The target is the probable chemoreceptor glutamine deamidase CheD from Burkholderiales.

Target sequence: MPYSHAAQAGPCELLLQPGDYFVGGGGCRVRTLLGSCVSIVLWDPLRRIGAMSHFLLARRPAGCRQPSARYADDALALMATRLGALGVDLRRCEARIFGGADMFGRPPRAGLPRIGLENGECARQLLSERGIAVHGEHLFGSAYRVIVFEPGSGAVWLRHGGAGLVH

Starting nanobody, numbered sequentially rather than by an antibody scheme: EVQLQESGGGLVQAGGSLRLSCAASGSISSGNIMGWYRQAPGKQREVVAVITSNGYALYVDSVKGRFTISRDNAKNTVYLQMNSLKPEDTAVYYCNVDTSFGPDDIEWGKGTLVTVSS

Computed backbone of the complex, before any changes:
Amino acid sequence: MPYSHAAQAGPCELLLQPGDYFVGGGGCRVRTLLGSCVSIVLWDPLRRIGAMSHFLLARRPAGCRQPSARYADDALALMATRLGALGVDLRRCEARIFGGADMFGRPPRAGLPRIGLENGECARQLLSERGIAVHGEHLFGSAYRVIVFEPGSGAVWLRHGGAGLVH
Amino acid sequence: EVQLQESGGGLVQAGGSLRLSCAASGSISSGNIMGWYRQAPGKQREVVAVITSNGYALYVDSVKGRFTISRDNAKNTVYLQMNSLKPEDTAVYYCNVDTSFGPDDIEWGKGTLVTVSS
Repeated sequence: MPYSHAAQAGPCELLLQPGDYFVGGGGCRVRTLLGSCVSIVLWDPLRRIGAMSHFLLARRPAGCRQPSARYADDALALMATRLGALGVDLRRCEARIFGGADMFGRPPRAGLPRIGLENGECARQLLSERGIAVHGEHLFGSAYRVIVFEPGSGAVWLRHGGAGLVH
Repeated sequence: EVQLQESGGGLVQAGGSLRLSCAASGSISSGNIMGWYRQAPGKQREVVAVITSNGYALYVDSVKGRFTISRDNAKNTVYLQMNSLKPEDTAVYYCNVDTSFGPDDIEWGKGTLVTVSS
């Protein structure tokens, strides 16, 4: 018999903080809360392994040399490295993108940064540059999101709150 | 199972302060997300602030810098400190908790009225 019967621990349940990322397989559920931040979810259906980010800004500031998953490009690069070490071919992953809200509920004003828009567009561009197919998006708008990713099944649940669309 | 009770609402003059509390009874999972919402007369309920169990908070722009959400995990209680109140902040304030991983339950409180007079 495989040893799996001896490992009776329940699924791991993780709350992904801003600036963190996850790489792993089955038995985990990973939750995050998104305002203007964006999550890229990558899933390899063959190996049933996935990755999930929660980045805050598109790019590192000029002069900052330390990579950090707080930034979109670094987060994707870090996830890609870890998935590659597990034998995942990223060109075969299914990607999904969530977040990028503007919680003002009004038209943008000149001079104000549009962090959510910049993050969502950056995620699209980064995935395109790597040839990773986007299988779904839930981006922008004015409401926060709660996301739960289950790498073992590839399932993603979304709760979209606050935007008058919550009955 | 999980029941929420808000307190701390009332009548306050513009520029004043109030602190709302919301205690959750019953079992709640770790990693839950709690929040404050408000509904002004004739308007839809809108988010004010949400907070994770690890303290990461989001605010709607109209309250950022004036309101502070916080929580005490040992008491399963979320707070909303409201400073520099404006008549536009007049609403029924509701708390909620999202207690699960997956497609499931949000529990809502019954609300507490905040009236800000000019």

All structures and outcomes here are model predictions, and none comes from an experiment.

## Variant 1: Asn32→Gln/Tyr56→Asn

The starting nanobody is our first template, the design to beat. Its CDR1 residue Asn32 grazes target Arg31, while Tyr56 in CDR2 rests against target Pro18, Leu33 and His54. The calculation strongly disfavors the pair. No reliable pose emerges, so we can only infer that a small amide replaces the aromatic ring poorly.

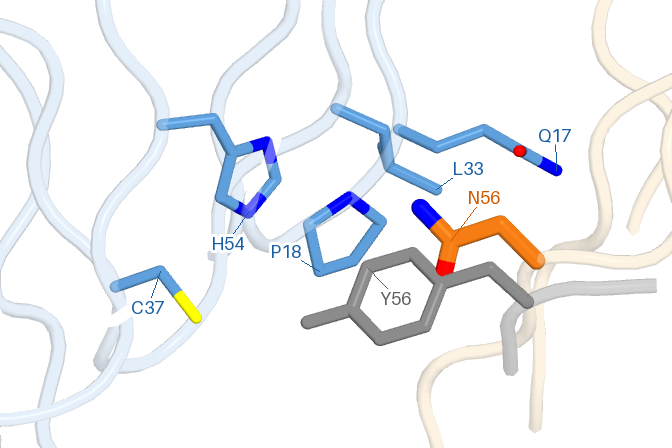
Tyr56→Asn near target Pro18, Leu33 and His54, with the old side chain gray, the new one orange and target residues blue. Throughout, dashed lines are the polar contacts of just the one model drawn; some don't hold up in repeat predictions, and the text doesn't count them.

## Variant 2: Ser29→Tyr/Gly31→Leu

In CDR1, Ser29 has no consistent partner and Gly31 only brushes target Arg31. This variant is superior by the score and becomes the template.

Leu31 meets target Ala9, Glu13, Leu14 and Leu15, while Tyr29 finds no steady contact. The pose shifts: binder Asn54 gains hydrogen bonds to target Leu15 and Gln17, and binder Asp98 loses its salt bridge to target Arg31. Nonpolar surface buried by leucine is a plausible source of the gain, although the mutations are not tested separately.

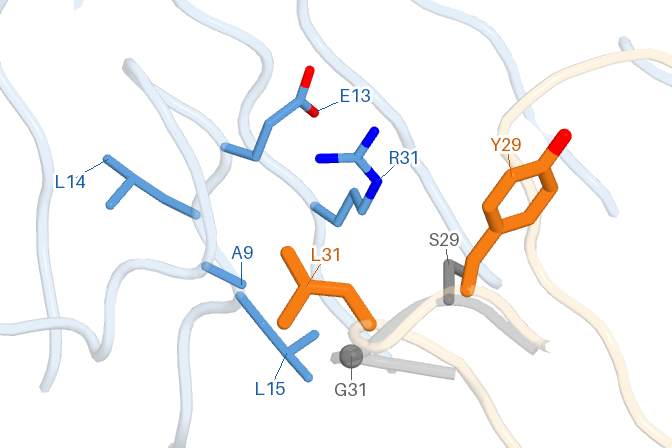
Gly31→Leu and Ser29→Tyr with target Ala9, Glu13, Leu14, Leu15 and Arg31.

## Variant 3: Tyr56→Asn/Ile106→Asn

Tyr56 covers target Pro18, Leu33 and His54, and Ile106 in CDR3 leans on target Arg159. These mutations are expected to hurt badly, and the model cannot place the binder with confidence. A second setback involving Asn56 suggests that the ring matters, without isolating its effect.

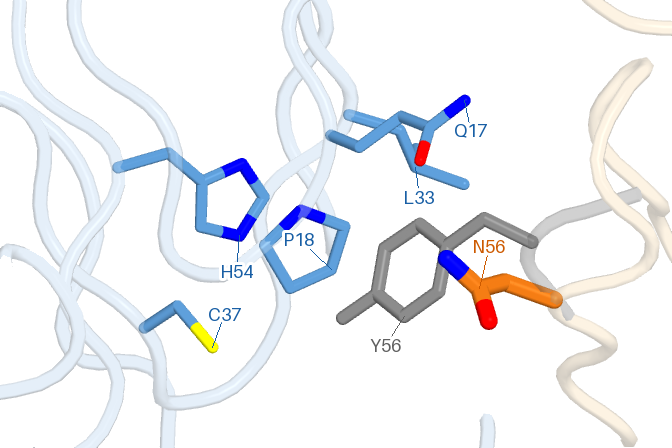
Tyr56→Asn beside target Gln17, Pro18, Leu33 and His54.

## Variant 4: Ser30→Arg/Pro103→Leu

Ser30 in CDR1 makes no stable contact, and Pro103 in CDR3 just reaches target Arg159. The calculation favors the variant, so both mutations join the template.

In a shifted pose, Leu103 lies against target Val148 and Trp157, while Arg30 only skims target Glu13. Binder Phe101 also picks up target Leu15 and Val146. Leucine extends farther than proline and probably fits this hydrophobic strand surface better, though arginine may contribute.

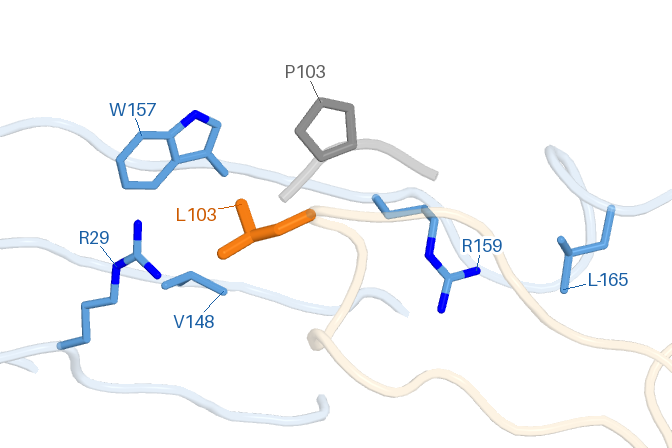
Pro103→Leu among target Val148, Trp157 and Arg159.

## Variant 5: Leu31→Pro/Ser100→Ala

Leu31 now sits against target Glu13, Leu15 and Arg31, and Ser100 in CDR3 grazes target Val148. By the score, the result is far inferior. Pro31 keeps Glu13 and Leu15 but loses Arg31, which Ala100 brushes. The pose moves, and binder Phe101 trades target Leu15 and Val146 for Arg29. Proline's rigidity and shorter reach may suit CDR1 poorly.

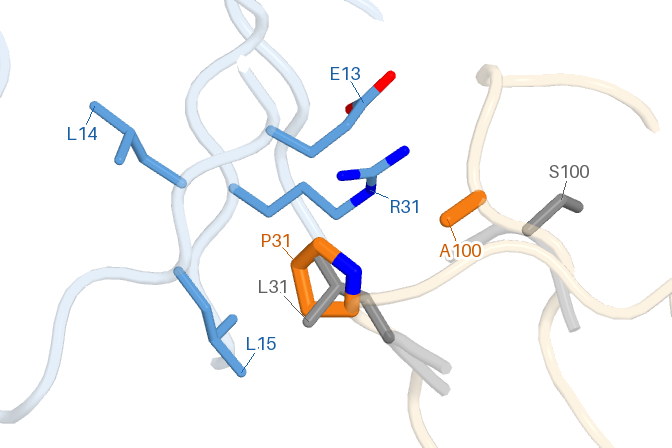
Leu31→Pro and Ser100→Ala with target Glu13, Leu15 and Arg31.

## Variant 6: Tyr29→Leu/Leu103→Val

Tyr29 lightly touches target Glu13 and Arg31, while Leu103 rests on target Val148 and Trp157. The pair is heavily disfavored by the calculation. Leu29 has no steady partner, and Val103 merely skims target Arg159 and Leu165. Valine is hydrophobic but seems too short to fill leucine's place.

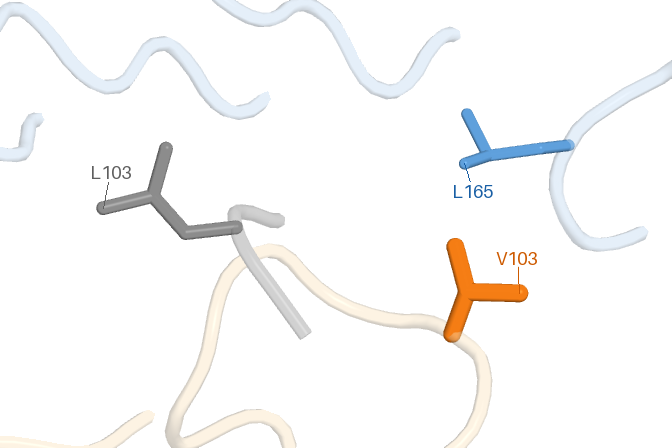
Leu103→Val near target Leu165, with the old binder laid onto the new pose.

## Variant 7: Leu31→Trp/Leu58→Arg

Leu31 contacts target Glu13, Leu15 and Arg31, and Leu58 in CDR2 lies over target Leu33, Gly35 and Tyr144. The change is expected to hurt greatly. No dependable pose is found; tryptophan may be too bulky, or arginine may bring charge onto a largely nonpolar patch.

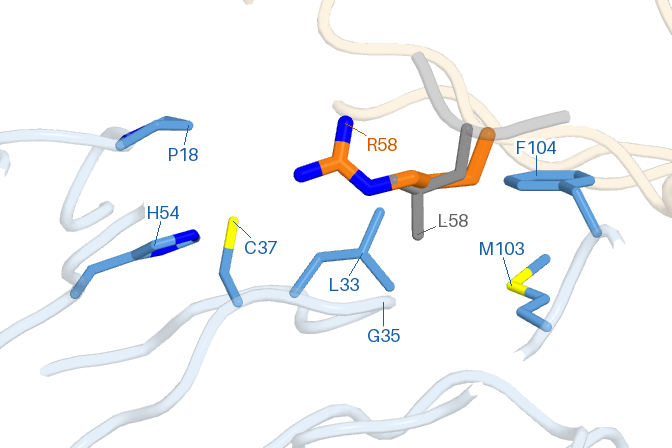
Leu58→Arg near target Leu33, Gly35, Met103 and Phe104.

## Variant 8: Tyr29→Gly/Leu31→Asp

Tyr29 brushes target Glu13 and Arg31, and Leu31 presses against both, as well as target Leu15. This variant is much inferior by the score. Gly29 makes no lasting contact and Asp31 retains only Leu15, although binder Leu103 gains target Arg29. A carboxylate near Glu13 likely adds repulsion while giving up hydrophobic burial.

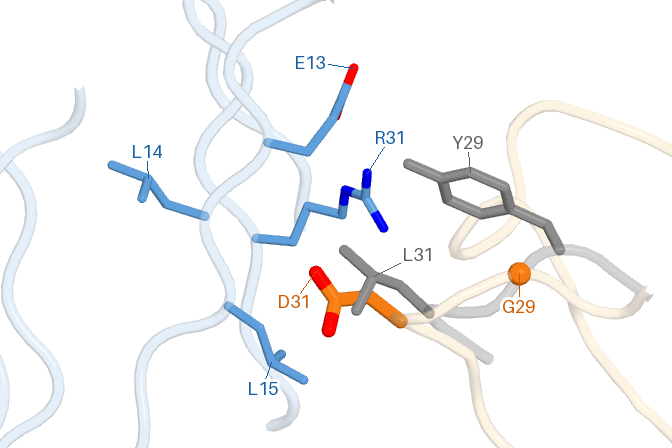
Leu31→Asp and Tyr29→Gly with target Glu13, Leu15 and Arg31.

## Variant 9: Asn54→Ser/Tyr56→Ile

In CDR2, Asn54 hydrogen-bonds to target Gln17 and the backbone of Leu15, and Tyr56 covers target Pro18, Leu33 and His54. The calculation sharply disfavors the pair and settles on no clear pose. Serine may be too short for the amide's bonds, and branched isoleucine cannot offer a flat ring.

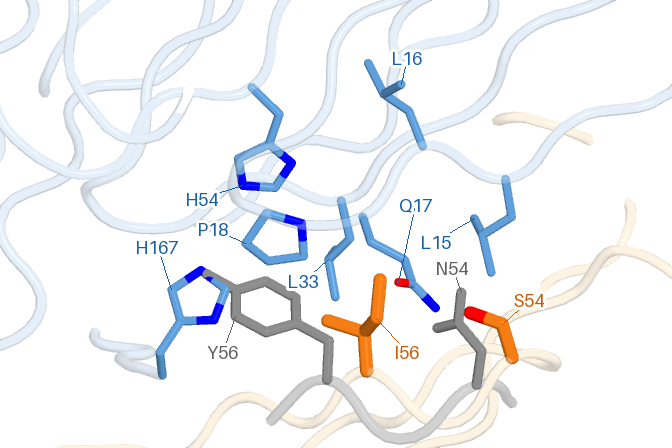
Tyr56→Ile and Asn54→Ser with target Leu15, Gln17, Pro18, Leu33 and His54.

## Variant 10: Leu31→Phe/Leu58→Asn

Leu31 lies against target Glu13, Leu15 and Arg31, and Leu58 against target Leu33, Gly35 and Tyr144. Replacing them is expected to hurt severely, and the binder's placement is uncertain. As in variant 7, crowding at position 31 cannot be distinguished from lost hydrophobic contact at 58.

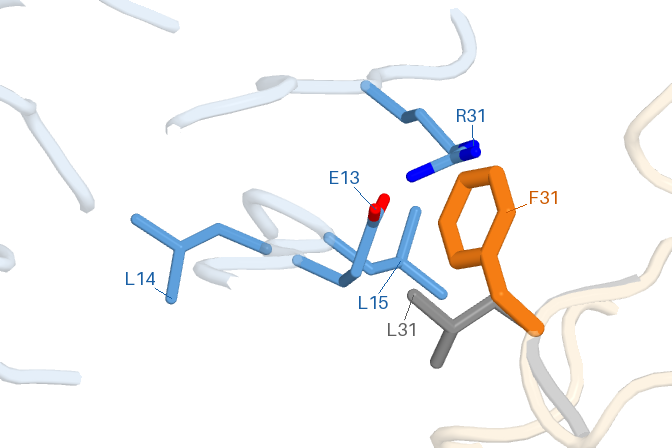
Leu31→Phe near target Glu13, Leu15 and Arg31, with the variant laid onto the template's pose.

## Variant 11: Leu31→Gly/Leu103→Pro

Both positions revert to their starting residues, removing one leucine from target Glu13, Leu15 and Arg31 and the other from target Val148 and Trp157. The reversion proves far inferior by the score.

Gly31 hardly reaches the target, and binder Asn54 loses hydrogen bonds. Pro103 keeps Trp157 and forms a backbone hydrogen bond to target Arg159. Since Tyr29 and Arg30 remain, the leucines evidently matter, at least as a pair.

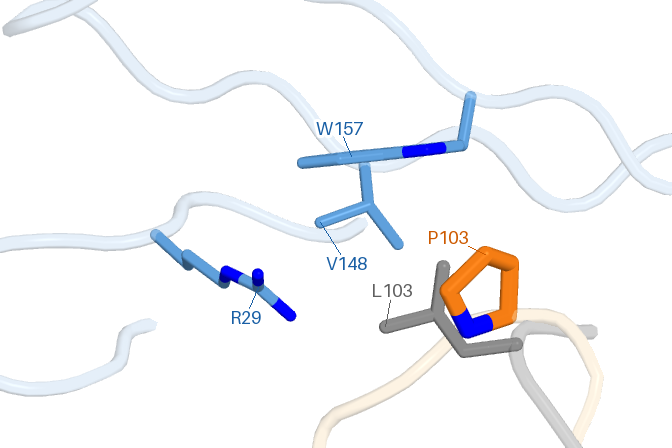
Leu103→Pro beside target Arg29, Val148 and Trp157.

## Variant 12: Tyr29→Asp/Tyr59→Phe

Both tyrosines are peripheral, with Tyr29 grazing target Glu13 and Arg31, and Tyr59 in CDR2 grazing target Met103. The calculation disfavors this variant, though less severely than the previous one. Phe59 keeps its light touch, while Asp29 has no regular partner. Such small contact changes do not clearly explain the loss.

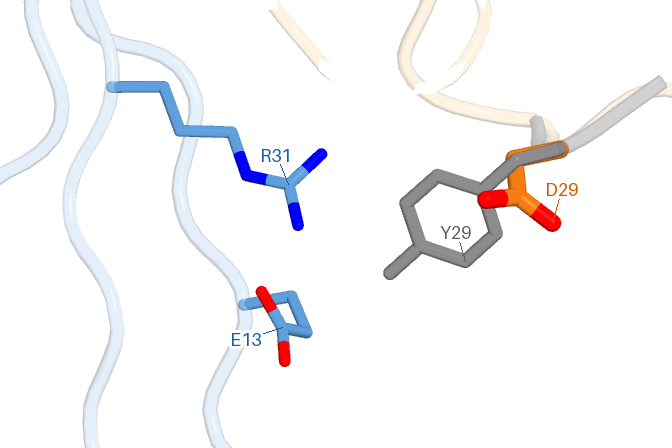
Tyr29→Asp with target Glu13 and Arg31.

## Variant 13: Asn96→Ile/Asp98→Tyr

In CDR3, Asn96 has no consistent target contact, whereas Asp98 forms a salt bridge with target Arg159. The pair is expected to hurt a great deal.

Ile96 finds no partner. Tyr98 hydrogen-bonds to target Tyr144 and touches Val146 and Arg159, but the pose shifts, and binder Phe101 and Leu103 lose target Val146 and Trp157, respectively. The new contacts apparently cannot repay the lost charge pairing and packing.

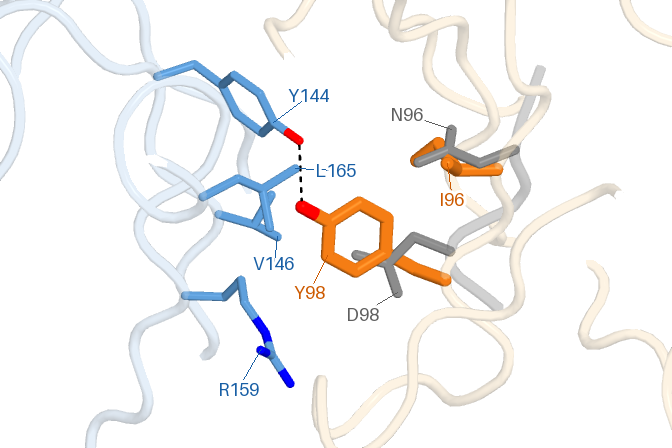
Asp98→Tyr and Asn96→Ile with target Tyr144, Val146 and Arg159.

## Variant 14: Leu31→Val/Leu103→Phe

Leu31 engages target Glu13, Leu15 and Arg31, and Leu103 engages target Val148 and Trp157. By the score, the template is far superior. Val31 keeps only Leu15 and Phe103 only Trp157, although binder Tyr29 settles against Glu13. Both replacements are nonpolar, so shape appears to matter as well as hydrophobicity.

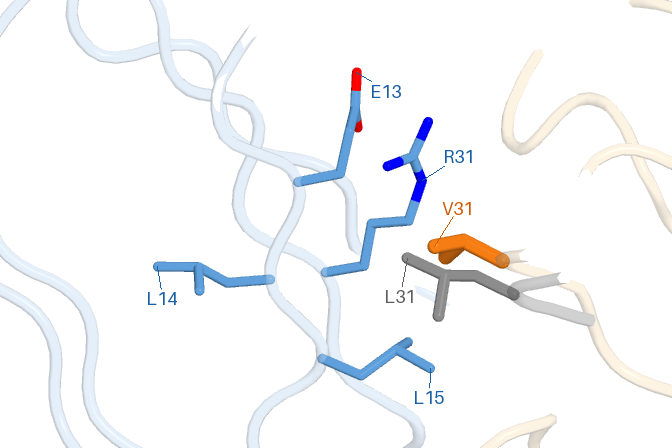
Leu31→Val beside target Glu13, Leu14, Leu15 and Arg31.

## Variant 15: Val50→Trp/Phe101→Glu

Val50 in CDR2 nestles against target Leu33 and Tyr144, and Phe101 in CDR3 against target Leu15, Arg31 and Val146. Strongly disfavored by the calculation, the variant yields no trustworthy pose. Tryptophan may overfill valine's space, and glutamate, despite the nearby arginine, may be a poor match for the ring's nonpolar partners.

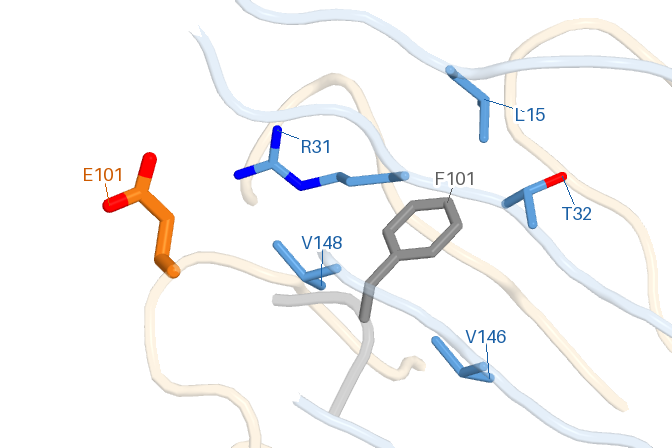
Phe101→Glu near target Leu15, Arg31 and Val146, with the variant laid onto the template's pose.

## Variant 16: Asp98→Glu/Gly102→Asn

In the template, still variant 4, Asp98 pairs with target Arg159, which Gly102 just brushes. These mutations are expected to help, and both are kept.

Glu98 forms salt bridges with both target Arg31 and Arg159, while Asn102 has no steady contact. Binder Tyr29, Ile33 and Phe101 gain packing on target Glu13, Leu33 and Arg29, respectively, though Asn54 loses some hydrogen bonding and Phe101 leaves target Leu15. Glutamate's extra methylene probably lets it reach both arginines, but asparagine could also reshape the loop.

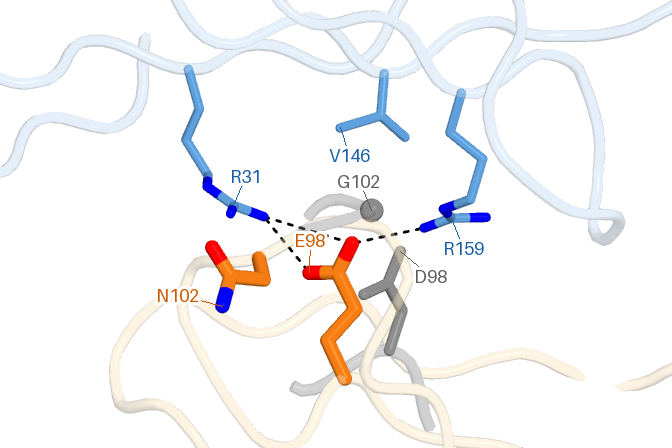
Asp98→Glu and Gly102→Asn with target Arg31, Val146 and Arg159.

## What the predictions favor

Variant 16 is the best design overall, far superior to the start by the score and with a confidently predicted interface. It carries Ser29→Tyr/Ser30→Arg/Gly31→Leu/Asp98→Glu/Gly102→Asn/Pro103→Leu.

Final sequence: EVQLQESGGGLVQAGGSLRLSCAASGSIYRLNIMGWYRQAPGKQREVVAVITSNGYALYVDSVKGRFTISRDNAKNTVYLQMNSLKPEDTAVYYCNVETSFNLDDIEWGKGTLVTVSS

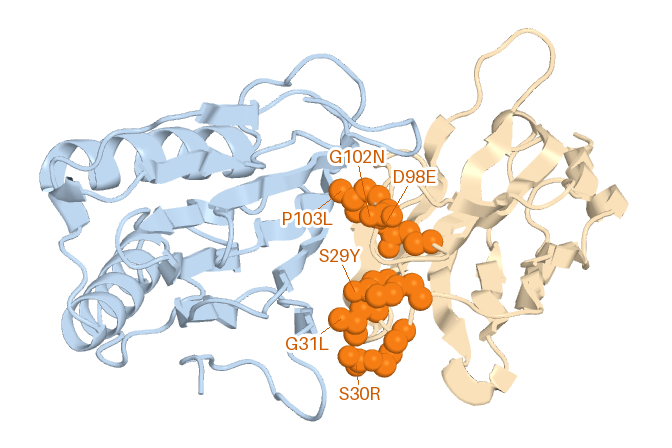
The whole final complex, with the target pale blue, the binder pale orange and side chains that differ from the start as orange spheres.

The predictions favor leucine at binder position 31, against target Glu13, Leu14 and Leu15, and at 103, against the surface around target Val148 and Trp157. They also favor an acid at 98, with glutamate reaching target Arg31 and Arg159. In CDR2, the preferred designs keep compact Val50, aromatic Tyr56 and nonpolar Leu58 around target Leu33, with Asn54 hydrogen-bonding to target Gln17. Binder Phe101 keeps its ring near target Arg29 and Arg31, and Tyr29 hydrogen-bonds to target Glu13.

Because mutations come in pairs, single-position rules remain inferences. The calculations argue against making either new leucine smaller or aromatic, placing acids near target Glu13, removing the charge at 98 or the rings at 56 and 101, enlarging position 50, and making 58 polar.